# Substitutions in a nanobody directed at CheD1

The target was the chemotaxis protein deaminase CheD1 from Bacillota.

Target sequence: MKKVIGIGEMAISNNHNDTIKTFALGSCVGITAYSPLQKVGGIIHIALPRPARIEDANKRYCYYATTGVPYFIHQFSRKYGCAENELVIRIFGGANSTRQNDTFNVGKRNLEIIQHILNDLNLKIRYAEIGETVSRTIELEVGSGDINIWHQKMII

Starting nanobody, numbered sequentially rather than by an antibody scheme: DVQLVESGGGLVQPGGSLRLSCVASGFPIEKNVMGWVRQAPGKGLEWVSDILPYGPVIYADSVKGRFAISRDNAKNTLYLQMNRLKPEDTAVYYCARHSLLGLFRGRSGPDIAGQGTQVTVSS

Structure prediction before any mutation:
Amino acid sequence: MKKVIGIGEMAISNNHNDTIKTFALGSCVGITAYSPLQKVGGIIHIALPRPARIEDANKRYCYYATTGVPYFIHQFSRKYGCAENELVIRIFGGANSTRQNDTFNVGKRNLEIIQHILNDLNLKIRYAEIGETVSRTIELEVGSGDINIWHQKMII
Amino acid sequence: DVQLVESGGGLVQPGGSLRLSCVASGFPIEKNVMGWVRQAPGKGLEWVSDILPYGPVIYADSVKGRFAISRDNAKNTLYLQMNRLKPEDTAVYYCARHSLLGLFRGRSGPDIAGQGTQVTVSS
């Protein structure tokens, strides 16, 4: 099955025939986790570092790094029994603003908080394709753990 | 001191409902991974449900759609609403706090658990 996830969504699968895809990682960050041992993989598409208010997170856990990343990793532990040392973590996106004077640079802020959260969970990033001024689309093949990546230049 | 005290267990017929409560003292539950685990007679611990800081919830497949975990941060109390109970739900239910790191290192037990409350589902 091909599973497509959007902004603030996630999917996890142990079906070797599944692929999981997400489009348009500009300032957003896609995080993939894969257990080669158990053939379990997933993607979460993070939009923002943290919610402005706690009630914003209650219905949109996957939109925010501070709620979405722990929730994503937690499911690998509880639903599939994956240990942290067996998960291959990769991150994609967090592109820089193409505007000259963007002092809030959401992409950089997303990357900083995500790296901090993963470090707190004792999860090392195996691979990162982040920053730049490109939009990325990624697809995880659950059977192999392979990730396909497409790049597009961001329009100024 | 850190303490978890469960209540609300009992004997119920199949299809019935129970609500478990867990009062925590010595730490704020809203900043911790809190959950329920259970132990059926002669079995190991089985994970039931967790609630994460800021509110995400997750359930074991065996209880999804029947059980609802929640908390009241003002009362520092964790709840488990159990509906459509089955004989296989018979167990001692423990309220638990899990270390975030310990949880991600596999299926280690909780860092703190209560004394447990017995739930018996029998006709």

All structures and binding effects described here were predicted by computation, and none was measured.

1. L101E+R107H was a poorer predicted binder than the starting design, which remained the parent sequence. The variant exchanged a hydrophobic side chain for an acid and gave up a positive charge. Neither nanobody could be placed reliably on the target, so contacts offered no explanation.

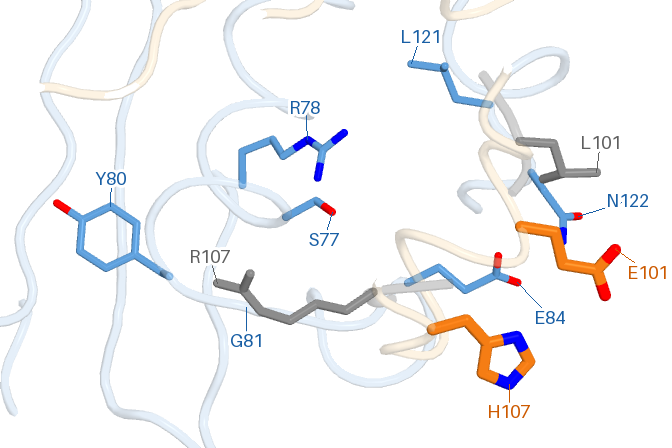
L101E+R107H near target Arg78, Glu84 and Leu121, with old side chains in gray, new ones in orange and target residues in blue. Throughout, dashed lines are the polar contacts of just the one model drawn; the text counts only contacts that most of the models share.

2. I58N+L101W also gave a poorer predicted binder. One aliphatic side chain became polar and another became a bulky aromatic, but the binding geometry stayed uncertain and their effects could not be separated.

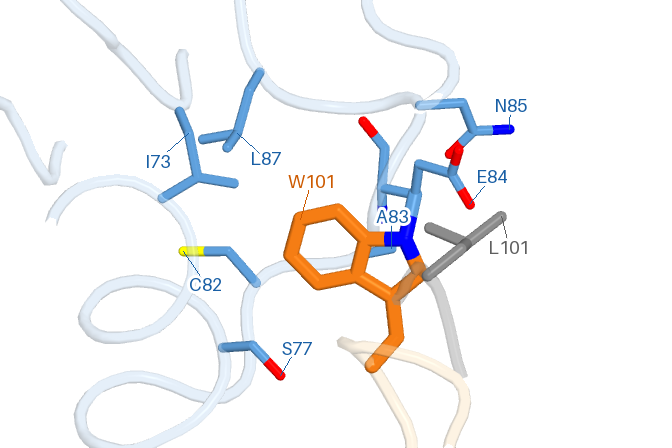
L101W near target Ile73, Glu84 and Leu87, with the parent laid onto the variant's pose.

3. With D50W, the nanobody was a poorer predicted binder. A large indole replaced a small carboxylate, and neither model was dependable enough to assign contacts.

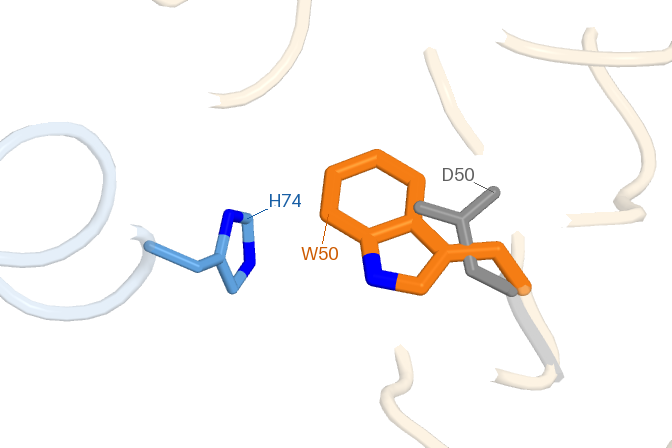
D50W beside target His74, with the parent laid onto the variant's pose.

4. R107P yielded a poorer predicted binder. Proline removed a charge and restricted the backbone, but without a credible complex the cause remained unknown.

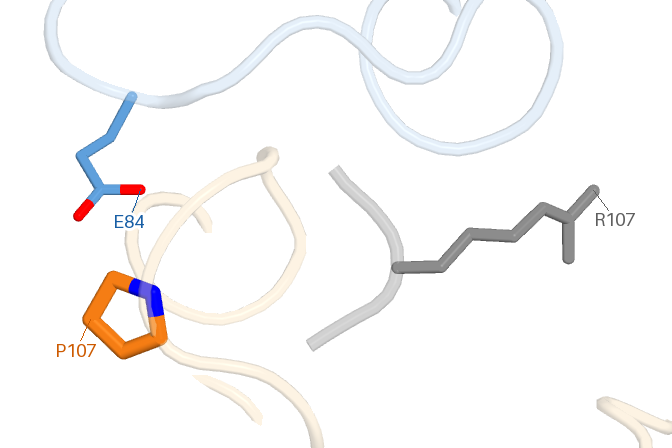
R107P beside target Glu84, with the parent laid onto the variant's pose.

5. L52M was a better predicted binder and became the parent sequence. The previously unsettled nanobody now took a defined position, with its Met52 against target Tyr61, Tyr71 and His74. Flexible, unbranched methionine probably fitted among these rings more readily than branched leucine.

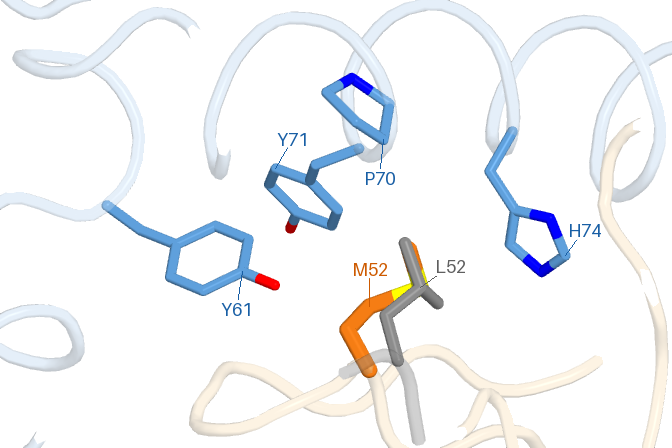
L52M among target Tyr61, Pro70, Tyr71 and His74.

6. P56V made a much poorer predicted binder. The parent's Pro56 had rested against target Tyr61 and Tyr71, whereas the variant had no reliable placement. Valine preserved hydrophobicity, suggesting that proline's ring shape or backbone restraint mattered.

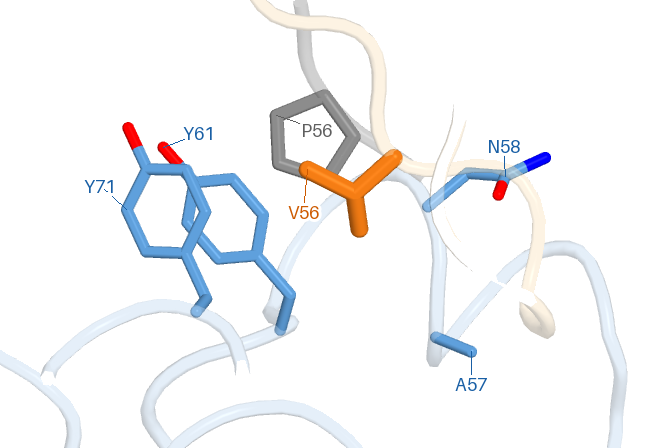
P56V near target Asn58, Tyr61 and Tyr71.

7. The I58H variant was a far poorer predicted binder. Nanobody Ile58 had contacted target Tyr71 and Arg78, and with histidine the complex became uncertain. A polar, planar ring may have been ill suited to a space occupied by an aliphatic group.

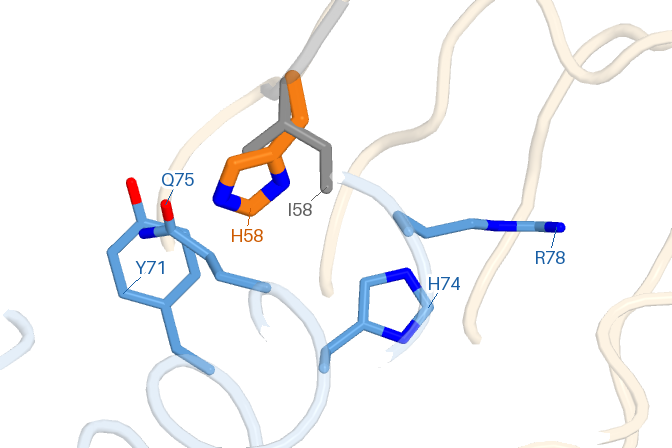
I58H laid onto the parent's pose, near target Tyr71, His74 and Arg78.

8. G55N produced a poorer predicted binder. Nanobody Gly55 had grazed target Asn58 and Tyr61, while asparagine grazed only the former. Target Tyr61 lost its packing with nanobody Met52 and its hydrogen bond to the Pro53 backbone. Target Lys79 lost contact with nanobody Trp47 and lay near the like charge of nanobody Lys64. These changes apparently outweighed new contacts from nanobody Tyr54 to target Ala57 and Thr67.

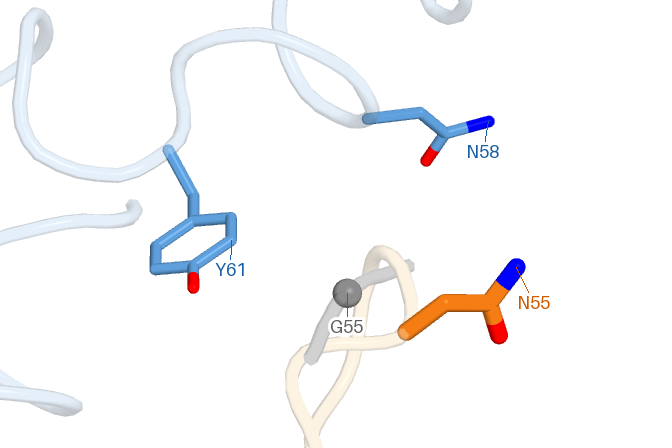
G55N beside target Asn58 and Tyr61.

9. L100R left the nanobody a poorer predicted binder. Its Leu100 had nestled against target Pro70, His74 and Leu121, but the arginine variant could not be positioned with confidence. This largely nonpolar patch probably accommodated a long, charged side chain badly.

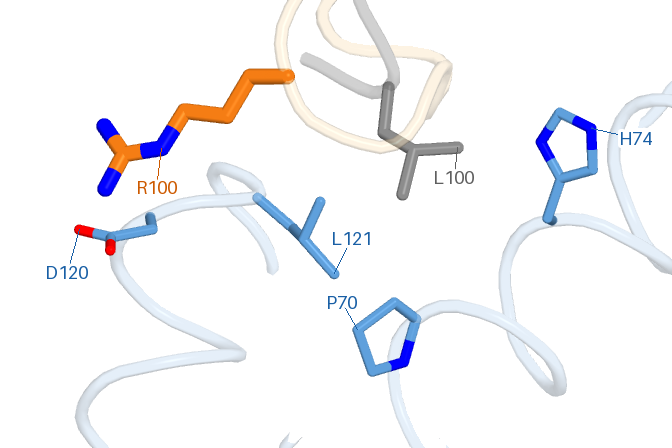
L100R laid onto the parent's pose, near target Pro70, His74 and Leu121.

10. P56I was a poorer predicted binder. As with valine, no dependable arrangement replaced proline's contacts with target Tyr61 and Tyr71. The two results suggested that a branched hydrophobic residue could not stand in for the compact ring.

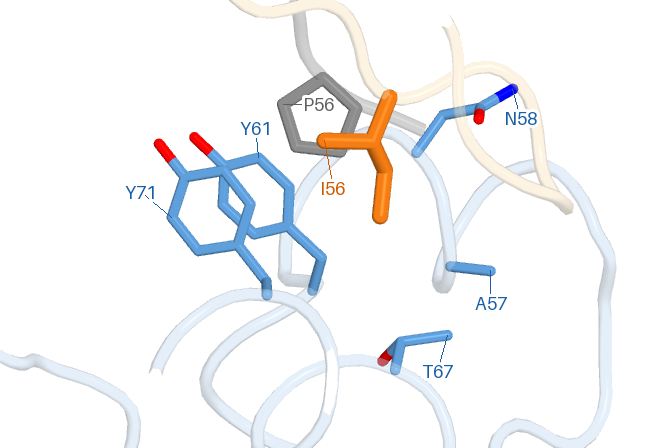
P56I near target Tyr61, Thr67 and Tyr71.

11. M52I+L103D resulted in a much poorer predicted binder. In the parent, Met52 had met target Tyr61, Tyr71 and His74, and Leu103 had lain against target Arg78. The variant lacked a well-defined interface. Branching at position 52, lost nonpolar surface at 103, or both could have been responsible.

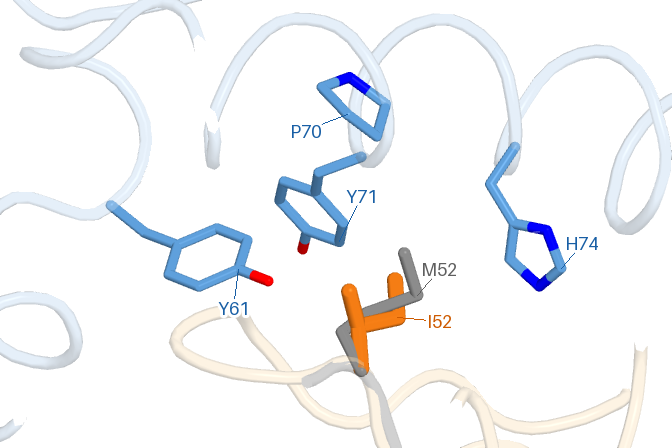
M52I laid onto the parent's pose, among target Tyr61, Tyr71 and His74.

12. F104I gave a poorer predicted binder. Nanobody Phe104 had reached target Ile73, Ser77, Ala83, Glu84 and Leu87, whereas isoleucine's contacts could not be established. Hydrophobicity alone seemed insufficient, perhaps because branching next to the backbone fitted this site poorly.

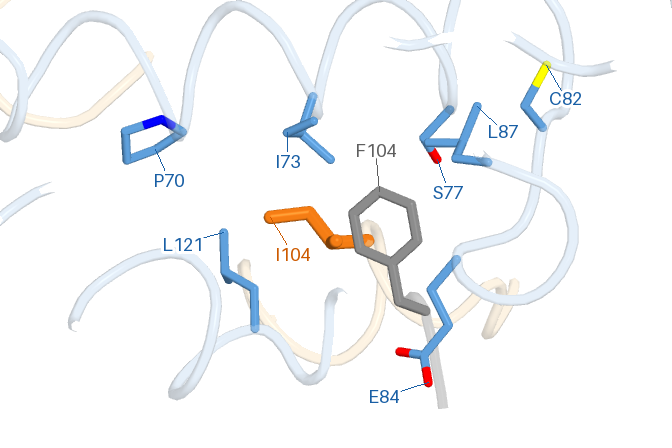
F104I near target Ile73, Ser77, Glu84 and Leu87.

13. I58V made a better predicted binder and joined L52M in the parent sequence. Where isoleucine had touched target Tyr71 and Arg78, valine touched target His74, and nanobody Asp50 gained packing against the same histidine. Removing one carbon may have let this region settle closer to the target helix while staying aliphatic.

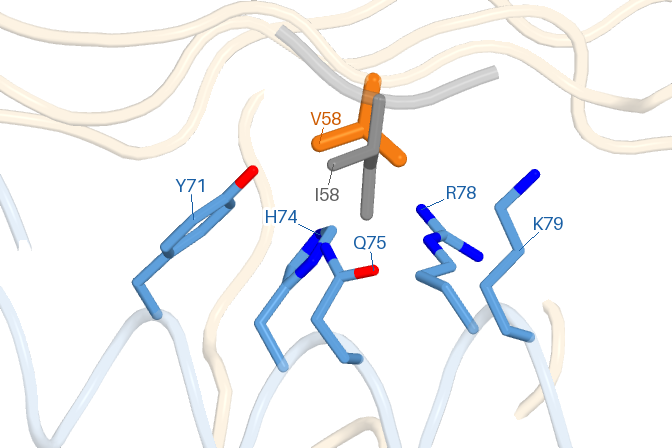
I58V near target Tyr71, His74 and Arg78.

14. With V58K, the nanobody became a far poorer predicted binder. Valine's contact with target His74 gave way to an uncertain complex. Lysine's length, and its positive charge near target Arg78 and Lys79, were plausible liabilities. Like histidine, it pointed to a preference for a small nonpolar residue here.

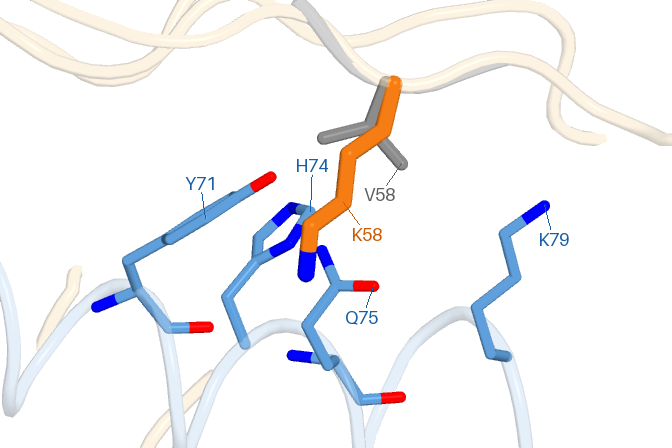
V58K laid onto the parent's pose, near target Tyr71, His74 and Lys79.

15. L103H was a much poorer predicted binder. Nanobody Leu103 had leaned on target Arg78, and the histidine variant found no convincing orientation. Arginine offers a hydrocarbon stem as well as a charge, so leucine may have supplied nonpolar packing that histidine could not. The earlier variant containing L103D was consistent with this reading.

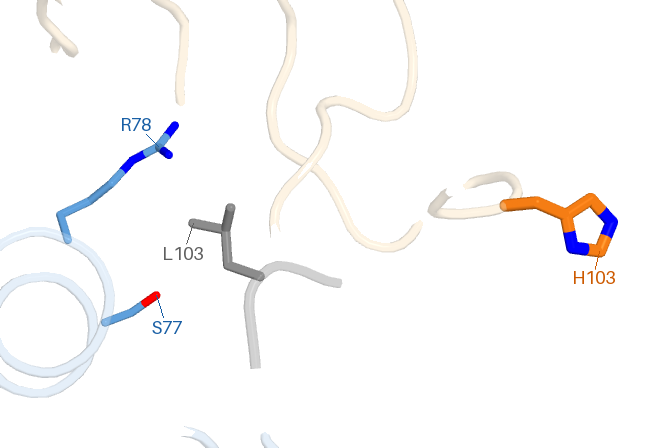
L103H laid onto the parent's pose, beside target Ser77 and Arg78.

16. D50S+H98A yielded a far poorer predicted binder. Nanobody Asp50 had packed against and hydrogen-bonded to target His74 and formed a salt bridge with target Arg78, which also hydrogen-bonded to nanobody His98. The variant could not be placed reliably. Loss of this polar network was the likely cause, although neither substitution was tested alone.

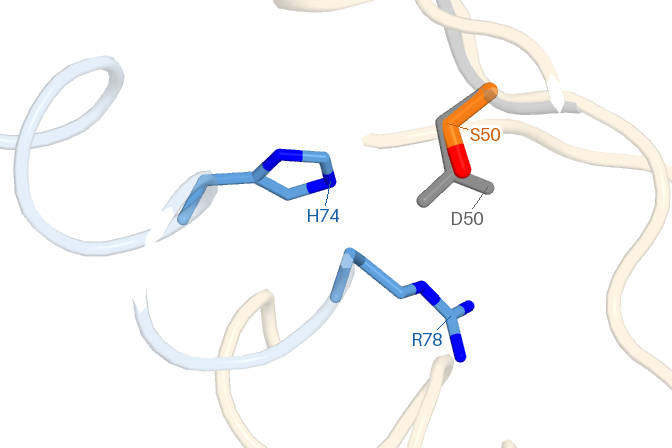
D50S laid onto the parent's pose, beside target His74 and Arg78.

17. The reversion M52L produced a much poorer predicted binder. Leucine still contacted target Tyr71 and His74 but missed Tyr61, which also lost its hydrogen bond to the nanobody's Pro53 backbone. Farther away, nanobody Phe104 exchanged contacts with target Ala83 and Leu87 for one with Leu121 and a backbone hydrogen bond with Glu84. Methionine's longer reach toward target Tyr61 thus appeared important.

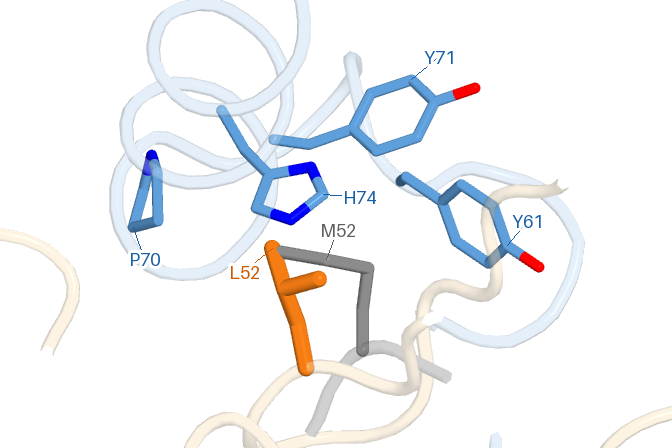
M52L among target Tyr61, Pro70, Tyr71 and His74.

18. F104L+G106N was a far better predicted binder, and both substitutions were kept. Nanobody Leu104 retained phenylalanine's contacts with target Ile73, Glu84 and Leu123, gave up Ser77, Ala83 and Leu87, and formed a backbone-to-backbone hydrogen bond with Glu84. Nanobody Arg105 also gained packing against that glutamate. Position 106 made no steady target contact before or after, but could have influenced the loop's shape, so neither substitution could be credited alone. Leucine, which branches farther from the backbone than isoleucine, may have seated the loop more favorably. The hydrogen bond was no guarantee by itself, since it had also appeared with M52L.

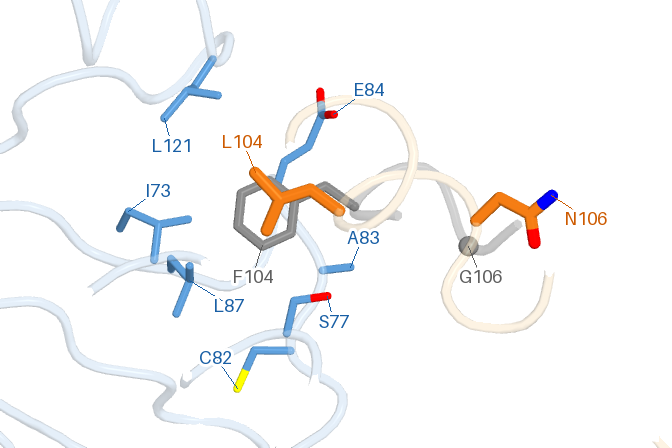
F104L+G106N near target Ile73, Ser77, Glu84 and Leu87.

The best design overall, L52M+I58V+F104L+G106N, was a far better predicted binder than the starting nanobody and had a confidently modelled interface.

Final sequence: DVQLVESGGGLVQPGGSLRLSCVASGFPIEKNVMGWVRQAPGKGLEWVSDIMPYGPVVYADSVKGRFAISRDNAKNTLYLQMNRLKPEDTAVYYCARHSLLGLLRNRSGPDIAGQGTQVTVSS

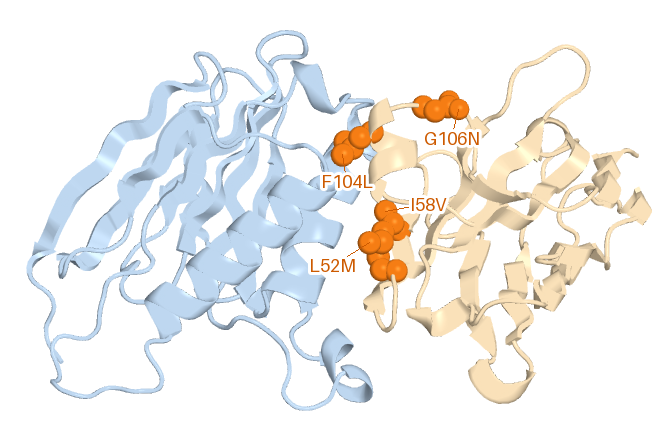
The final complex, with the target in pale blue, the nanobody in pale orange and side chains that differ from the start as orange spheres.

The predictions favored a binder that covered the target helix from Pro70 to Lys79 and engaged the surfaces on either side. At target Tyr61 and Tyr71, they favored flexible methionine at nanobody position 52 and proline at 56, with glycine retained at 55. Around target His74 and Arg78, they favored the nanobody's polar pair Asp50 and His98, flanked by a small aliphatic valine at 58 and leucine at 103. Nanobody Trp47, Tyr59 and Asp61 held target Lys79 in the model, although these positions were never varied.

The target's nonpolar surface of Pro70, Ile73, Leu121 and Leu123 was best served by nanobody leucines at 100 and 104, the latter tested only together with Asn106. Beside them, nanobody Arg105 formed a salt bridge with target Glu84. The predictions disfavored charged or polar replacements at nanobody positions 58, 100 and 103, branched side chains at 52 and 56, isoleucine at 104, and removal of the polar pair. Even among hydrophobic residues, side-chain length and branching appeared to decide the fit.